Antibody variants against a bacterial cold-shock protein

The target was a cold-shock protein from Pseudomonadota, a member of a family of small proteins that bind single-stranded nucleic acids. The site was a sheet of exposed aromatic side chains, bordered by lysines and an acidic loop.

Target sequence: MPVGTVKFFNADKGYGFIAPDGGGEDSFVHISAVQAAGMQTLNKEQRLSYEVETGRNGKKSATNLESA

Starting antibody Fv: VH: QVQLVESGGGVVRPGRSLRLSCAASGFTFSLYDMNWVRQAPGKGLEWVAYINKDGSETYYRDSVKGRFTISRDDSKNTLYLQMNSLRTEDTAVYYCARLYLFNVGIGDAIGILDVWGLGTTVTVSS VL: DIVMTQSPLSLSVTPGEPASISCRSSQSLLEEDGVEYLDWYLQKPGHSPQLLIYLGFVRASGVPDRFSGSGSGTEYTLKISRVEAEDVGVYYCMQLFQYPGTFGQGTKLEIK

Structure prediction before any mutation:
């Protein structure tokens, strides 16, 4: 299960990115996943565990967010 | 500490060839897509070419297609631009630039030029 | 090709005053996931370009918070809330939404 740090999140734009521990590509996170985890927004430098899921259109995003 | 240093520029006559090199240090070169960007004297920036990290995809601006070849040698941490059939309009400072990609899905070519080299000057004159 | 059009092409600003630069693209740079593929670069006199703003609004590392980006779709704006002497240079918007990548013409910022 990946753990990472919020690089940025903008609630007005409805998305942000999570930088994974250990390097690699940043993970896109949509505001819908944030709301599904019971949060209203994410803060820069916030630590999260998450899963990366591939949607029907082939796009990847972070889901199942939890505080880490 | 992350650094890109270009070399191989010079003064040549039209129709001749040059090979530019870009030496990378301070990061894992093989993990990044790379670009060449040029700037003619007194003019703006112009994207020239792109190569992905495994070398399987390249793109070129139309005005250099068939004349320029971008390549990389990850064992030497070096990006290259082979420039053949040079023309006076190719006169410019050539920068190499590292492309940072965002993971927005399969097949998306989305990125930013987050690290730029120092530039090397190519002058094509008769 | 996506054409990037900047305005103005030249700005002369009194230190401490705001500055605003606009960039228009010939096609939308907004993807269906809400991501906007518009970047801003600064080239200071005698230097290589440096990344300033990416994804339309995100400041690059080390960029002061007096710089901000806004806009959507085909229209984007870079603002400097209080211009300082170190802000002198040429500002470029750029897209890598699709190849070939393209830059705006550049906007030269000078101090009055």
């Amino acid at each position: 299960m990946p753990v990472g740090t919020v690089k940025f999140f903008n609630a007005d734009k409805g998305y942000g990115f999570i930088a994974p521990d250990g390097g690699g590509e940043d993970s896109f996170v949509h505001i819908s996943a944030v709301q599904a985890a019971g949060m209203q927004t994410l803060n820069k430098e916030q630590r999260l565990s998450y899963e990366v899921e591939t949607g029907r259109n082939g796009k990847k995003s972070a889901t199942n967010l939890e505080s880490a | 500490q992350v650094q890109l240093v270009e070399s191989g520029g010079g003064v040549v006559r039209p129709g001749r060839s040059l090979r530019l090199s870009c030496a990378a240090s301070g990061f894992t070169f093989s993990l990044y897509d790379m670009n060449w960007v040029r700037q003619a004297p007194g003019k703006g920036l112009e994207w020239v070419a792109y190569i992905n990290k495994d070398g399987s995809e390249t793109y070129y601006r139309d005005s250099v297609k068939g004349r320029f070849t971008i390549s990389r040698d990850d064992s030497k941490n070096t990006l290259y631009l082979q420039m053949n059939s040079l023309r006076t309009e190719d006169t410019a400072v050539y920068y190499c630039a590292r492309l940072y990609l965002f993971n927005v899905g399969i097949g998306d070519a989305i990125g930013i030029l987050d690290v730029w080299g120092l530039g090397t000057t190519v002058t094509v004159s008769s | 090709d996506i054409v990037m059009t900047q305005s103005p092409l030249s700005l002369s600003v009194t230190p401490g005053e705001p500055a605003s630069i606009s960039c228009r693209s010939s096609q939308s740079l907004l993807e269906e996931d809400g991501v906007e593929y518009l970047d801003w670069y600064l080239q200071k006199p005698g230097h290589s370009p440096q990344l300033l703003i990416y994804l339309g609004f995100v400041r690059a590392s080390g960029v002061p918070d007096r710089f901000s980006g806004s806009g959507s779709g085909t229209e984007y704006t870079l603002k400097i809330s209080r211009v300082e002497a170190e802000d002198v240079g040429v500002y470029y918007c750029m897209q890598l939404f699709q190849y070939p990548g393209t830059f705006g013409q550049g906007t030269k910022l000078e101090i009055k």

All structures and changes in binding described here came from a prediction model, and none was measured in the lab. Numbering is sequential along each chain and follows no antibody scheme. Antibody residues are labelled heavy or light, and all others belong to the target.

In the starting design, heavy CDR-H3 lay against target F17 and reached K7, E25, D26 and G58. Light CDR-L1 and CDR-L2 covered F8, Y15 and F28, with acidic side chains pairing with K13 and K59. This design was the first running best.

Round 1 combined heavy G105→L with light E36→G. The glycine had only brushed target G58, K59 and K60, while the glutamate formed a salt bridge with K13. The model rated the variant far less likely to bind. It produced no reliable structure of the complex. Removing the charge opposite K13 was a plausible cause, though the two mutations were not separated.

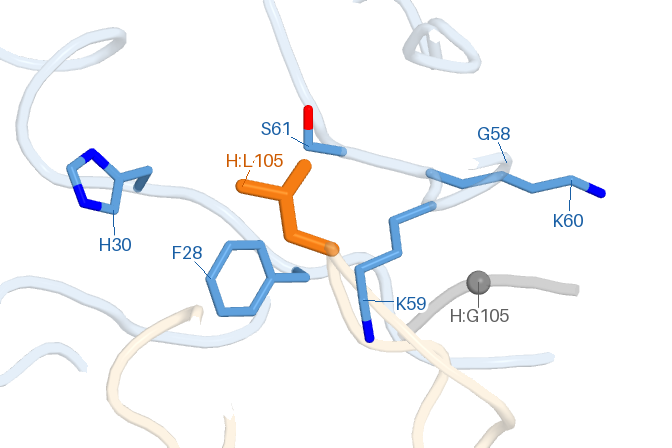
Heavy G105→L laid onto the earlier pose near target G58, K59 and K60, with the old side chain gray, the new one orange and target residues blue. These views use one predicted model apiece and draw its polar contacts as dashes; the description keeps to bonds found in a majority of the models.

Round 2 made one mutation, heavy Y100→F, at a CDR-H3 tyrosine that hydrogen-bonded to target K7 and D26. Binding became less likely, by the model. The new placement was uncertain, but phenylalanine differs from tyrosine only in lacking the hydroxyl, which suggested that this group's polar contacts mattered.

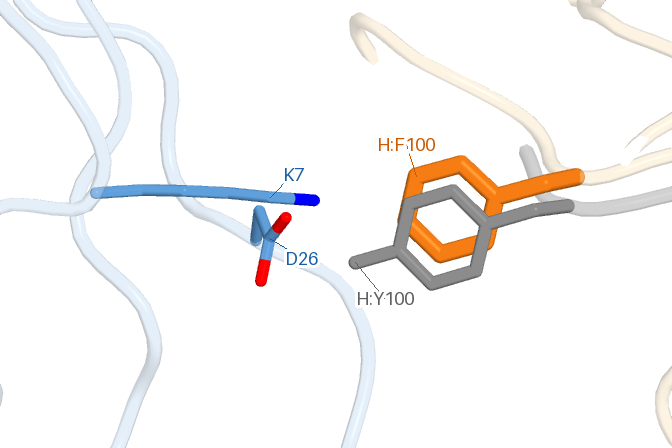
Heavy Y100→F beside target K7 and D26.

Round 3 introduced heavy N103→Y, light V35→Y and light E36→W. The asparagine had rested against target E25, the valine against Y15 and F28, and the glutamate had paired with K13. This design was predicted to be much less likely to bind. Its contacts could not be assigned. Three large rings may have crowded the interface, and tryptophan could not supply the charge for K13.

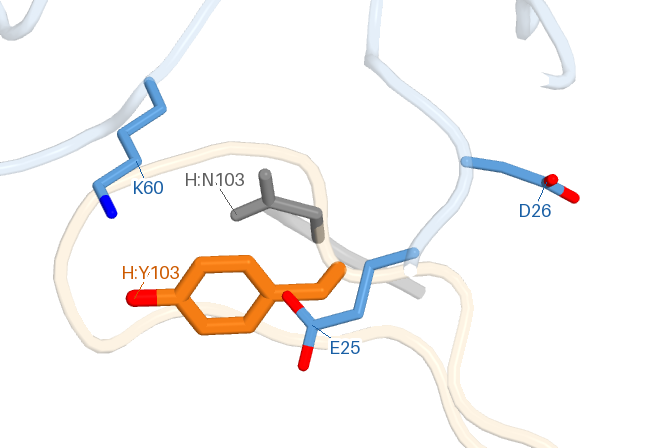
Heavy N103→Y overlaid on the earlier pose, with target E25, D26 and K60.

Round 4 tried heavy N103→Q, light V35→F and light E36→V, replacing the same partners of target E25, Y15, F28 and K13. The model judged binding far less likely. No dependable pose emerged. Although glutamine was a mild change, the variant again put a ring in the light valine's place and removed the neighboring acid, either of which could have been costly.

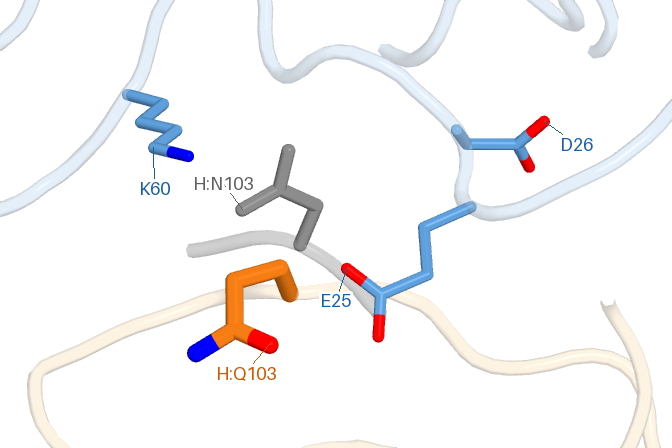
Heavy N103→Q near target E25, D26 and K60.

Round 5 paired heavy N103→Y, at the contact with target E25, with light E36→R, at the salt bridge to K13. The pair was less likely to bind, by the model. The complex was too uncertain to interpret, but arginine would be expected to repel the lysine. Every variant without an acid at light 36 had lost ground, always alongside other mutations.

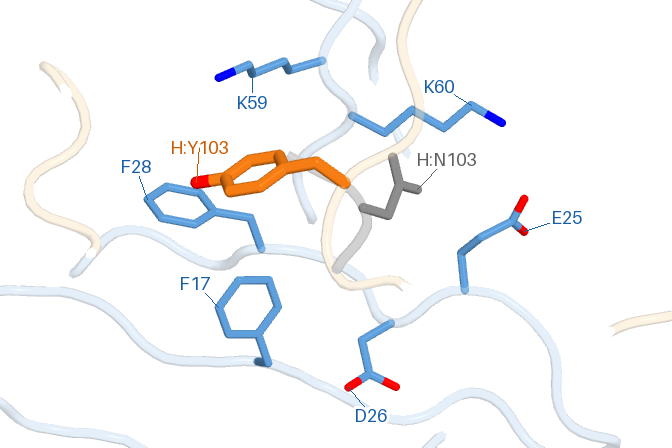
Heavy N103→Y among target F17, E25, D26, F28, K59 and K60.

Round 6 made light D33→S and light E36→D in CDR-L1. The original aspartate lay against target F28 and formed a salt bridge with K59, and the glutamate paired with K13. The model found this variant more likely to bind, and it became the running best. Light S33 kept the F28 contact without the salt bridge, while light D36 still paired with K13. Heavy Y100 also settled against D26, and light E32 gained a hydrogen bond to N57. Taking a charge away from the F28 ring may have helped, although neither mutation was tested alone.

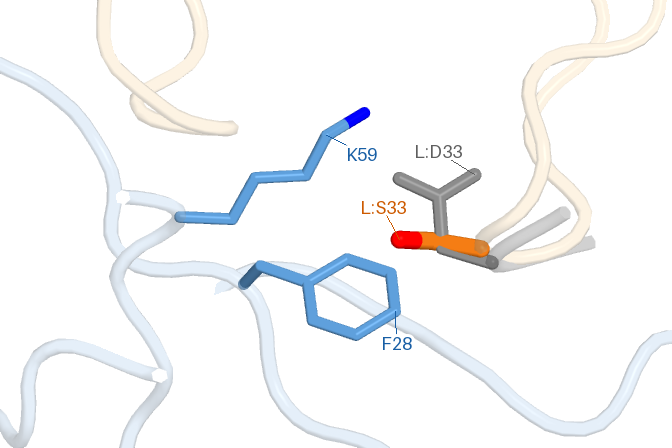
Light D33→S beside target F28 and K59.

Round 7 changed light Y54→F, light L55→N and light F57→L. The framework tyrosine had grazed target K7 and F8. In CDR-L2, the leucine touched F8 and F17, and the phenylalanine touched F8, N10 and K13. The predicted likelihood of binding fell sharply. The model could not place the antibody with confidence, but a polar amide and a smaller side chain would plausibly cover F8 less well.

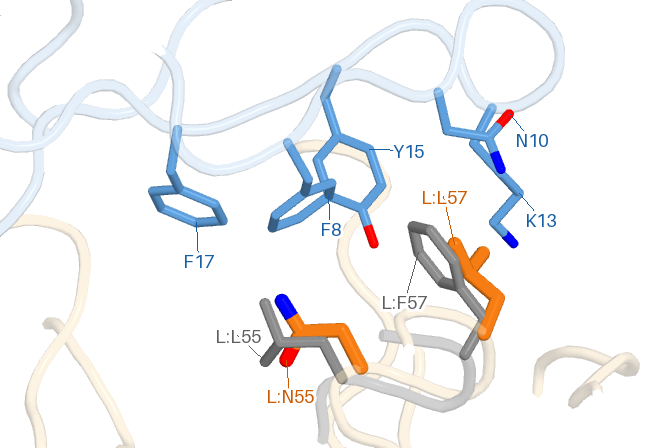
Light F57→L and light L55→N with target F8, N10, K13, Y15 and F17.

Round 8 tested light L55→I alone, at the leucine touching target F8 and F17. By the model, the antibody became far less likely to bind. There was no trustworthy pose to inspect. Isoleucine matches leucine in size and is similarly hydrophobic but branches closer to the backbone, so this position appeared sensitive to shape.

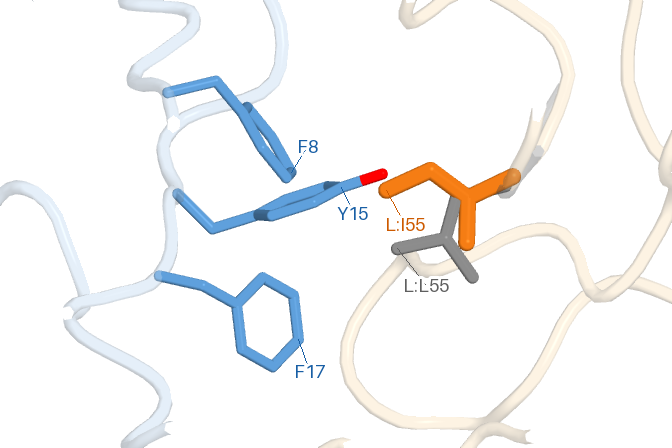
Light L55→I near target F8, Y15 and F17.

Round 9 brought together heavy L101→W, heavy N103→S and light F57→M. Both heavy residues had leaned on target E25, and the light phenylalanine on F8, N10 and K13. The variant came out less likely to bind in the prediction. Its contacts were unresolved. A flexible methionine may have been a poor substitute for the flat ring, but the heavy mutations could equally have been responsible.

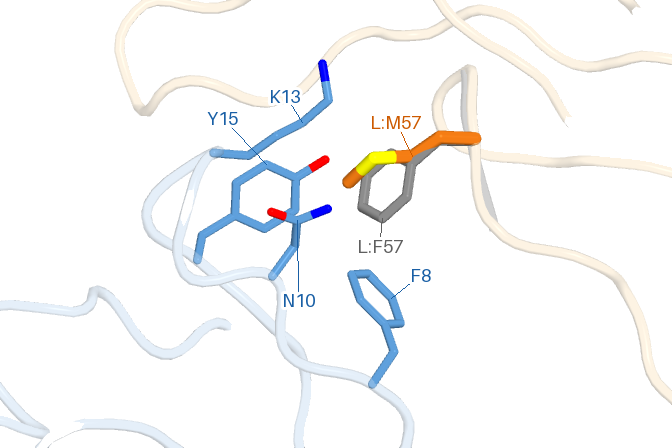
Light F57→M superimposed on the earlier pose, with target F8, N10, K13 and Y15.

Round 10 made heavy V104→L, heavy A109→R and light S33→L. The valine touched target F17, the serine touched F28, and the alanine had no consistent partner. Binding was more likely, by the model, and all three mutations passed into the running best. Heavy L104 now spanned F17 and F28 and made a backbone-to-backbone hydrogen bond with K60, while light L33 lay against F28 and K59. Heavy R109 found no regular contact, and light L55 lost touch with F17. Fuller hydrophobic cover of F28 from both chains was a likely explanation, though no single mutation could be credited.

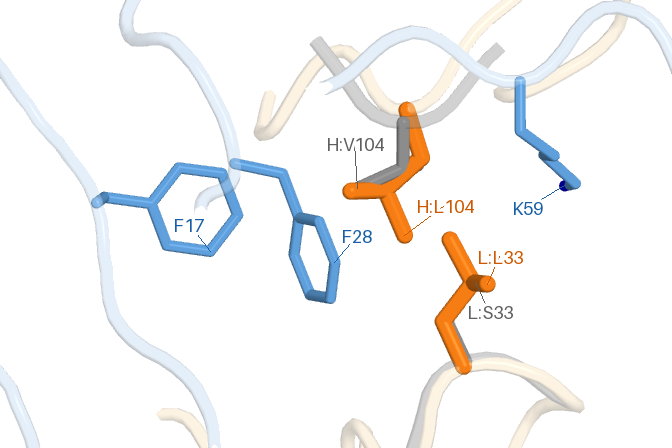
Heavy V104→L and light S33→L around target F17, F28 and K59.

Round 11 tested light V35→G, where the valine sat against target Y15 and F28. The model considered the result much less likely to bind. Glycine kept only a faint contact with Y15, and heavy L104 lost its backbone hydrogen bond to K60. The valine probably filled the space beside the two rings and helped hold the neighboring heavy loop in position.

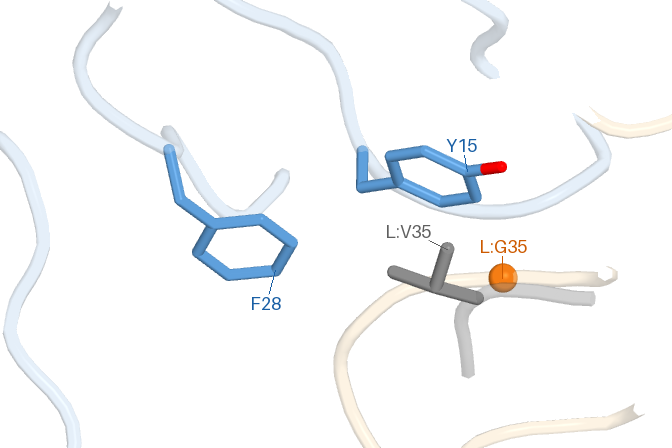
Light V35→G beside target Y15 and F28.

Round 12 combined heavy N103→R, heavy G105→L and light V58→E. The asparagine hydrogen-bonded to target E25, the glycine skimmed G58 through K60, and the valine touched F8. The variant was about as likely to bind as the running best, by the model, and was not kept. Heavy R103 formed a salt bridge with E25, heavy L105 met G58 and K59, and light E58 stayed on F8. Heavy I106 also reached K60, and light Y54 reached F8. These added contacts brought no evident benefit, perhaps because partly burying new charges offset them. The tolerance of heavy L105 here pointed toward the lost acid as the problem in round 1.

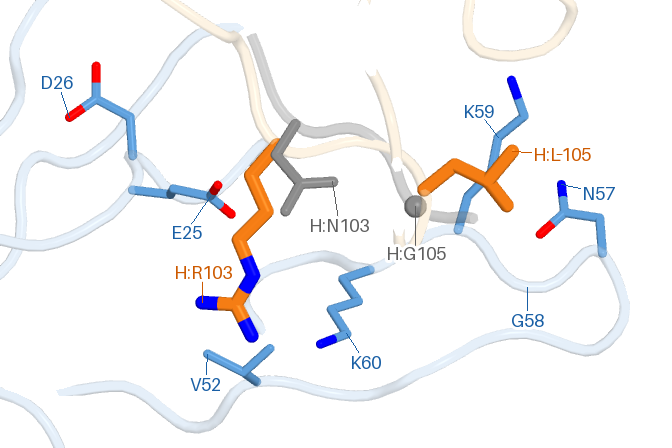
Heavy N103→R and heavy G105→L near target E25, D26, G58, K59 and K60.

Round 13 introduced heavy F102→W and light V58→W, at residues resting on target F17 and F8 respectively. The prediction made binding far less likely. Both tryptophans kept those partners, with heavy W102 adding D26 and light W58 adding N10, but light L55 and light F57 both came away from F8. The larger rings seemed to have gained their contacts by displacing more useful ones.

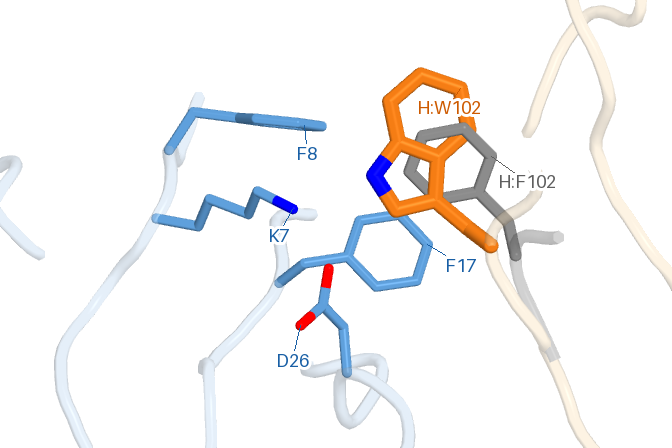
Heavy F102→W with target K7, F8, F17 and D26.

Round 14 made light D36→E, restoring the starting residue at the salt bridge with target K13. The modelled likelihood of binding was essentially unchanged, and the running best kept its aspartate. The salt bridge survived, light E32 gained contact with K59 and light L55 with F17, and heavy N103 lost its hydrogen bond to E25. Either acid appeared to serve, which hinted that the gain in round 6 owed more to light D33→S.

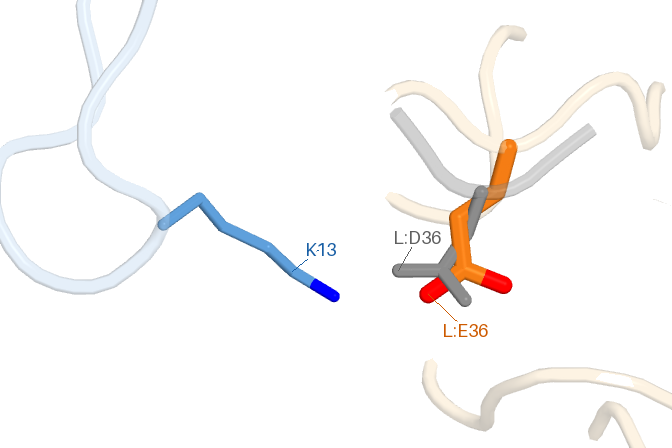
Light D36→E opposite target K13.

Round 15 tried heavy F102→Y, light L33→G and light L55→D. The phenylalanine had touched target F17, the first leucine F28 and K59, and the second leucine F8. This combination was far less likely to bind, according to the model. No clear arrangement of the complex was obtained. Stripping away two leucines and placing a charge beside F8 would be expected to hurt, while the effect of the added hydroxyl remained unknown.

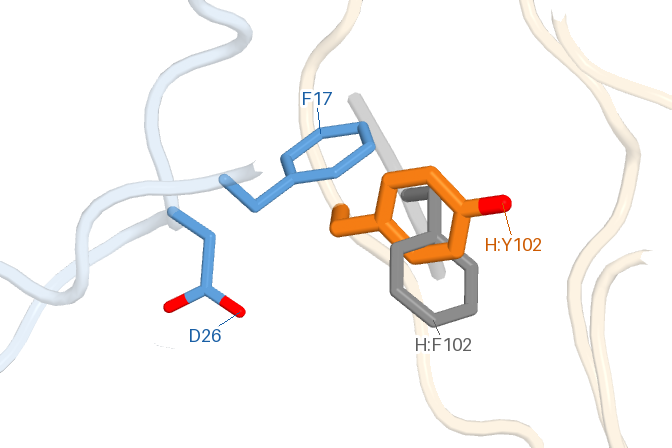
Heavy F102→Y laid onto the earlier pose, near target F17 and D26.

Round 16 made heavy L104→V, light F57→I and light V58→I. The leucine spanned target F17 and F28 and bonded to the K60 backbone, the phenylalanine touched F8, N10, K13 and Y15, and the valine touched F8. The model rated binding much less likely. Heavy V104 still reached both rings but lacked the K60 bond, and light I57 no longer reached Y15. Light I58 stayed on F8, while light L55 lost that contact. A new salt bridge from light E32 to K59 apparently could not make up for these scattered losses.

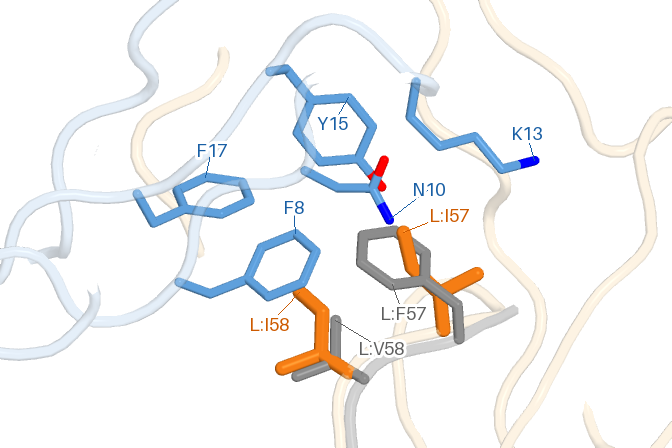
Light F57→I and light V58→I with target F8, N10, K13, Y15 and F17.

Round 17 tested light Y37→A, at a CDR-L1 tyrosine with no lasting contact to the target. By the model, this variant was far more likely to bind, and it became the running best. The alanine made no regular contact either. Elsewhere, heavy Y100 and heavy F102 closed against target K7, heavy Y100 gave up its hydrogen bond to that lysine, and light E32 formed a salt bridge with K59. Removing the ring may have let the surrounding loops settle, but the contacts did not directly explain so large a gain.

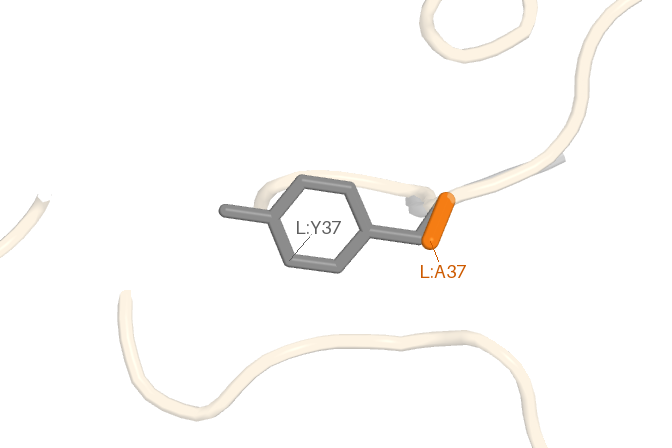
Light Y37→A, with no target residue near enough to be drawn.

The round 17 design was the best overall, with a confidently predicted interface, and the model rated it far more likely to bind than the start. It carried heavy V104→L and A109→R, together with light D33→L, E36→D and Y37→A.

Final sequence: VH: QVQLVESGGGVVRPGRSLRLSCAASGFTFSLYDMNWVRQAPGKGLEWVAYINKDGSETYYRDSVKGRFTISRDDSKNTLYLQMNSLRTEDTAVYYCARLYLFNLGIGDRIGILDVWGLGTTVTVSS VL: DIVMTQSPLSLSVTPGEPASISCRSSQSLLEELGVDALDWYLQKPGHSPQLLIYLGFVRASGVPDRFSGSGSGTEYTLKISRVEAEDVGVYYCMQLFQYPGTFGQGTKLEIK

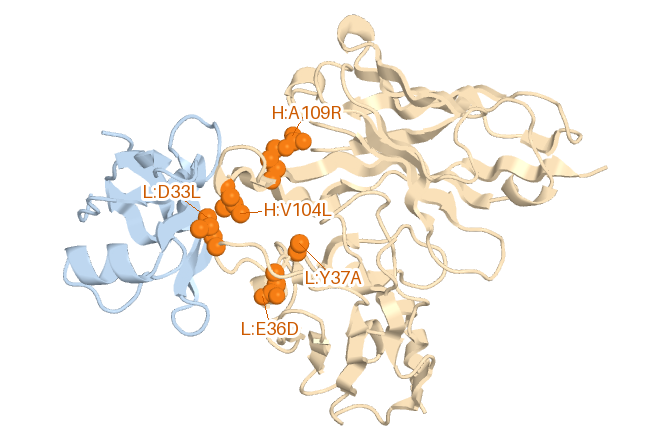
The whole final complex, with the target pale blue, the antibody pale orange and side chains that differ from the start as orange spheres.

The predictions favored closely fitted hydrophobic cover over the target's aromatic sheet. Light L55, light F57 and light V58 surrounded F8, heavy F102 and heavy L104 covered F17, and light L33 and light V35 joined heavy L104 on F28, with the valine also meeting Y15. Single mutations gave the clearest support for leucine at light 55 and for keeping the valine at light 35. Away from direct contact, alanine was strongly preferred to tyrosine at light 37.

At the rim, the predictions favored an acid of either length at light 36 for K13 and a tyrosine at heavy 100 for K7 and D26. The best design also paired light E32 and heavy D108 with K59, hydrogen-bonded heavy N103 to E25, and joined the backbones of heavy L104 and heavy I106 to those of K60 and G58. The computed results argued against removing the acid opposite K13, reshaping or adding polarity at light 55, cutting hydrophobic contacts down to glycine, and adding bulk that pushes neighboring residues off F8.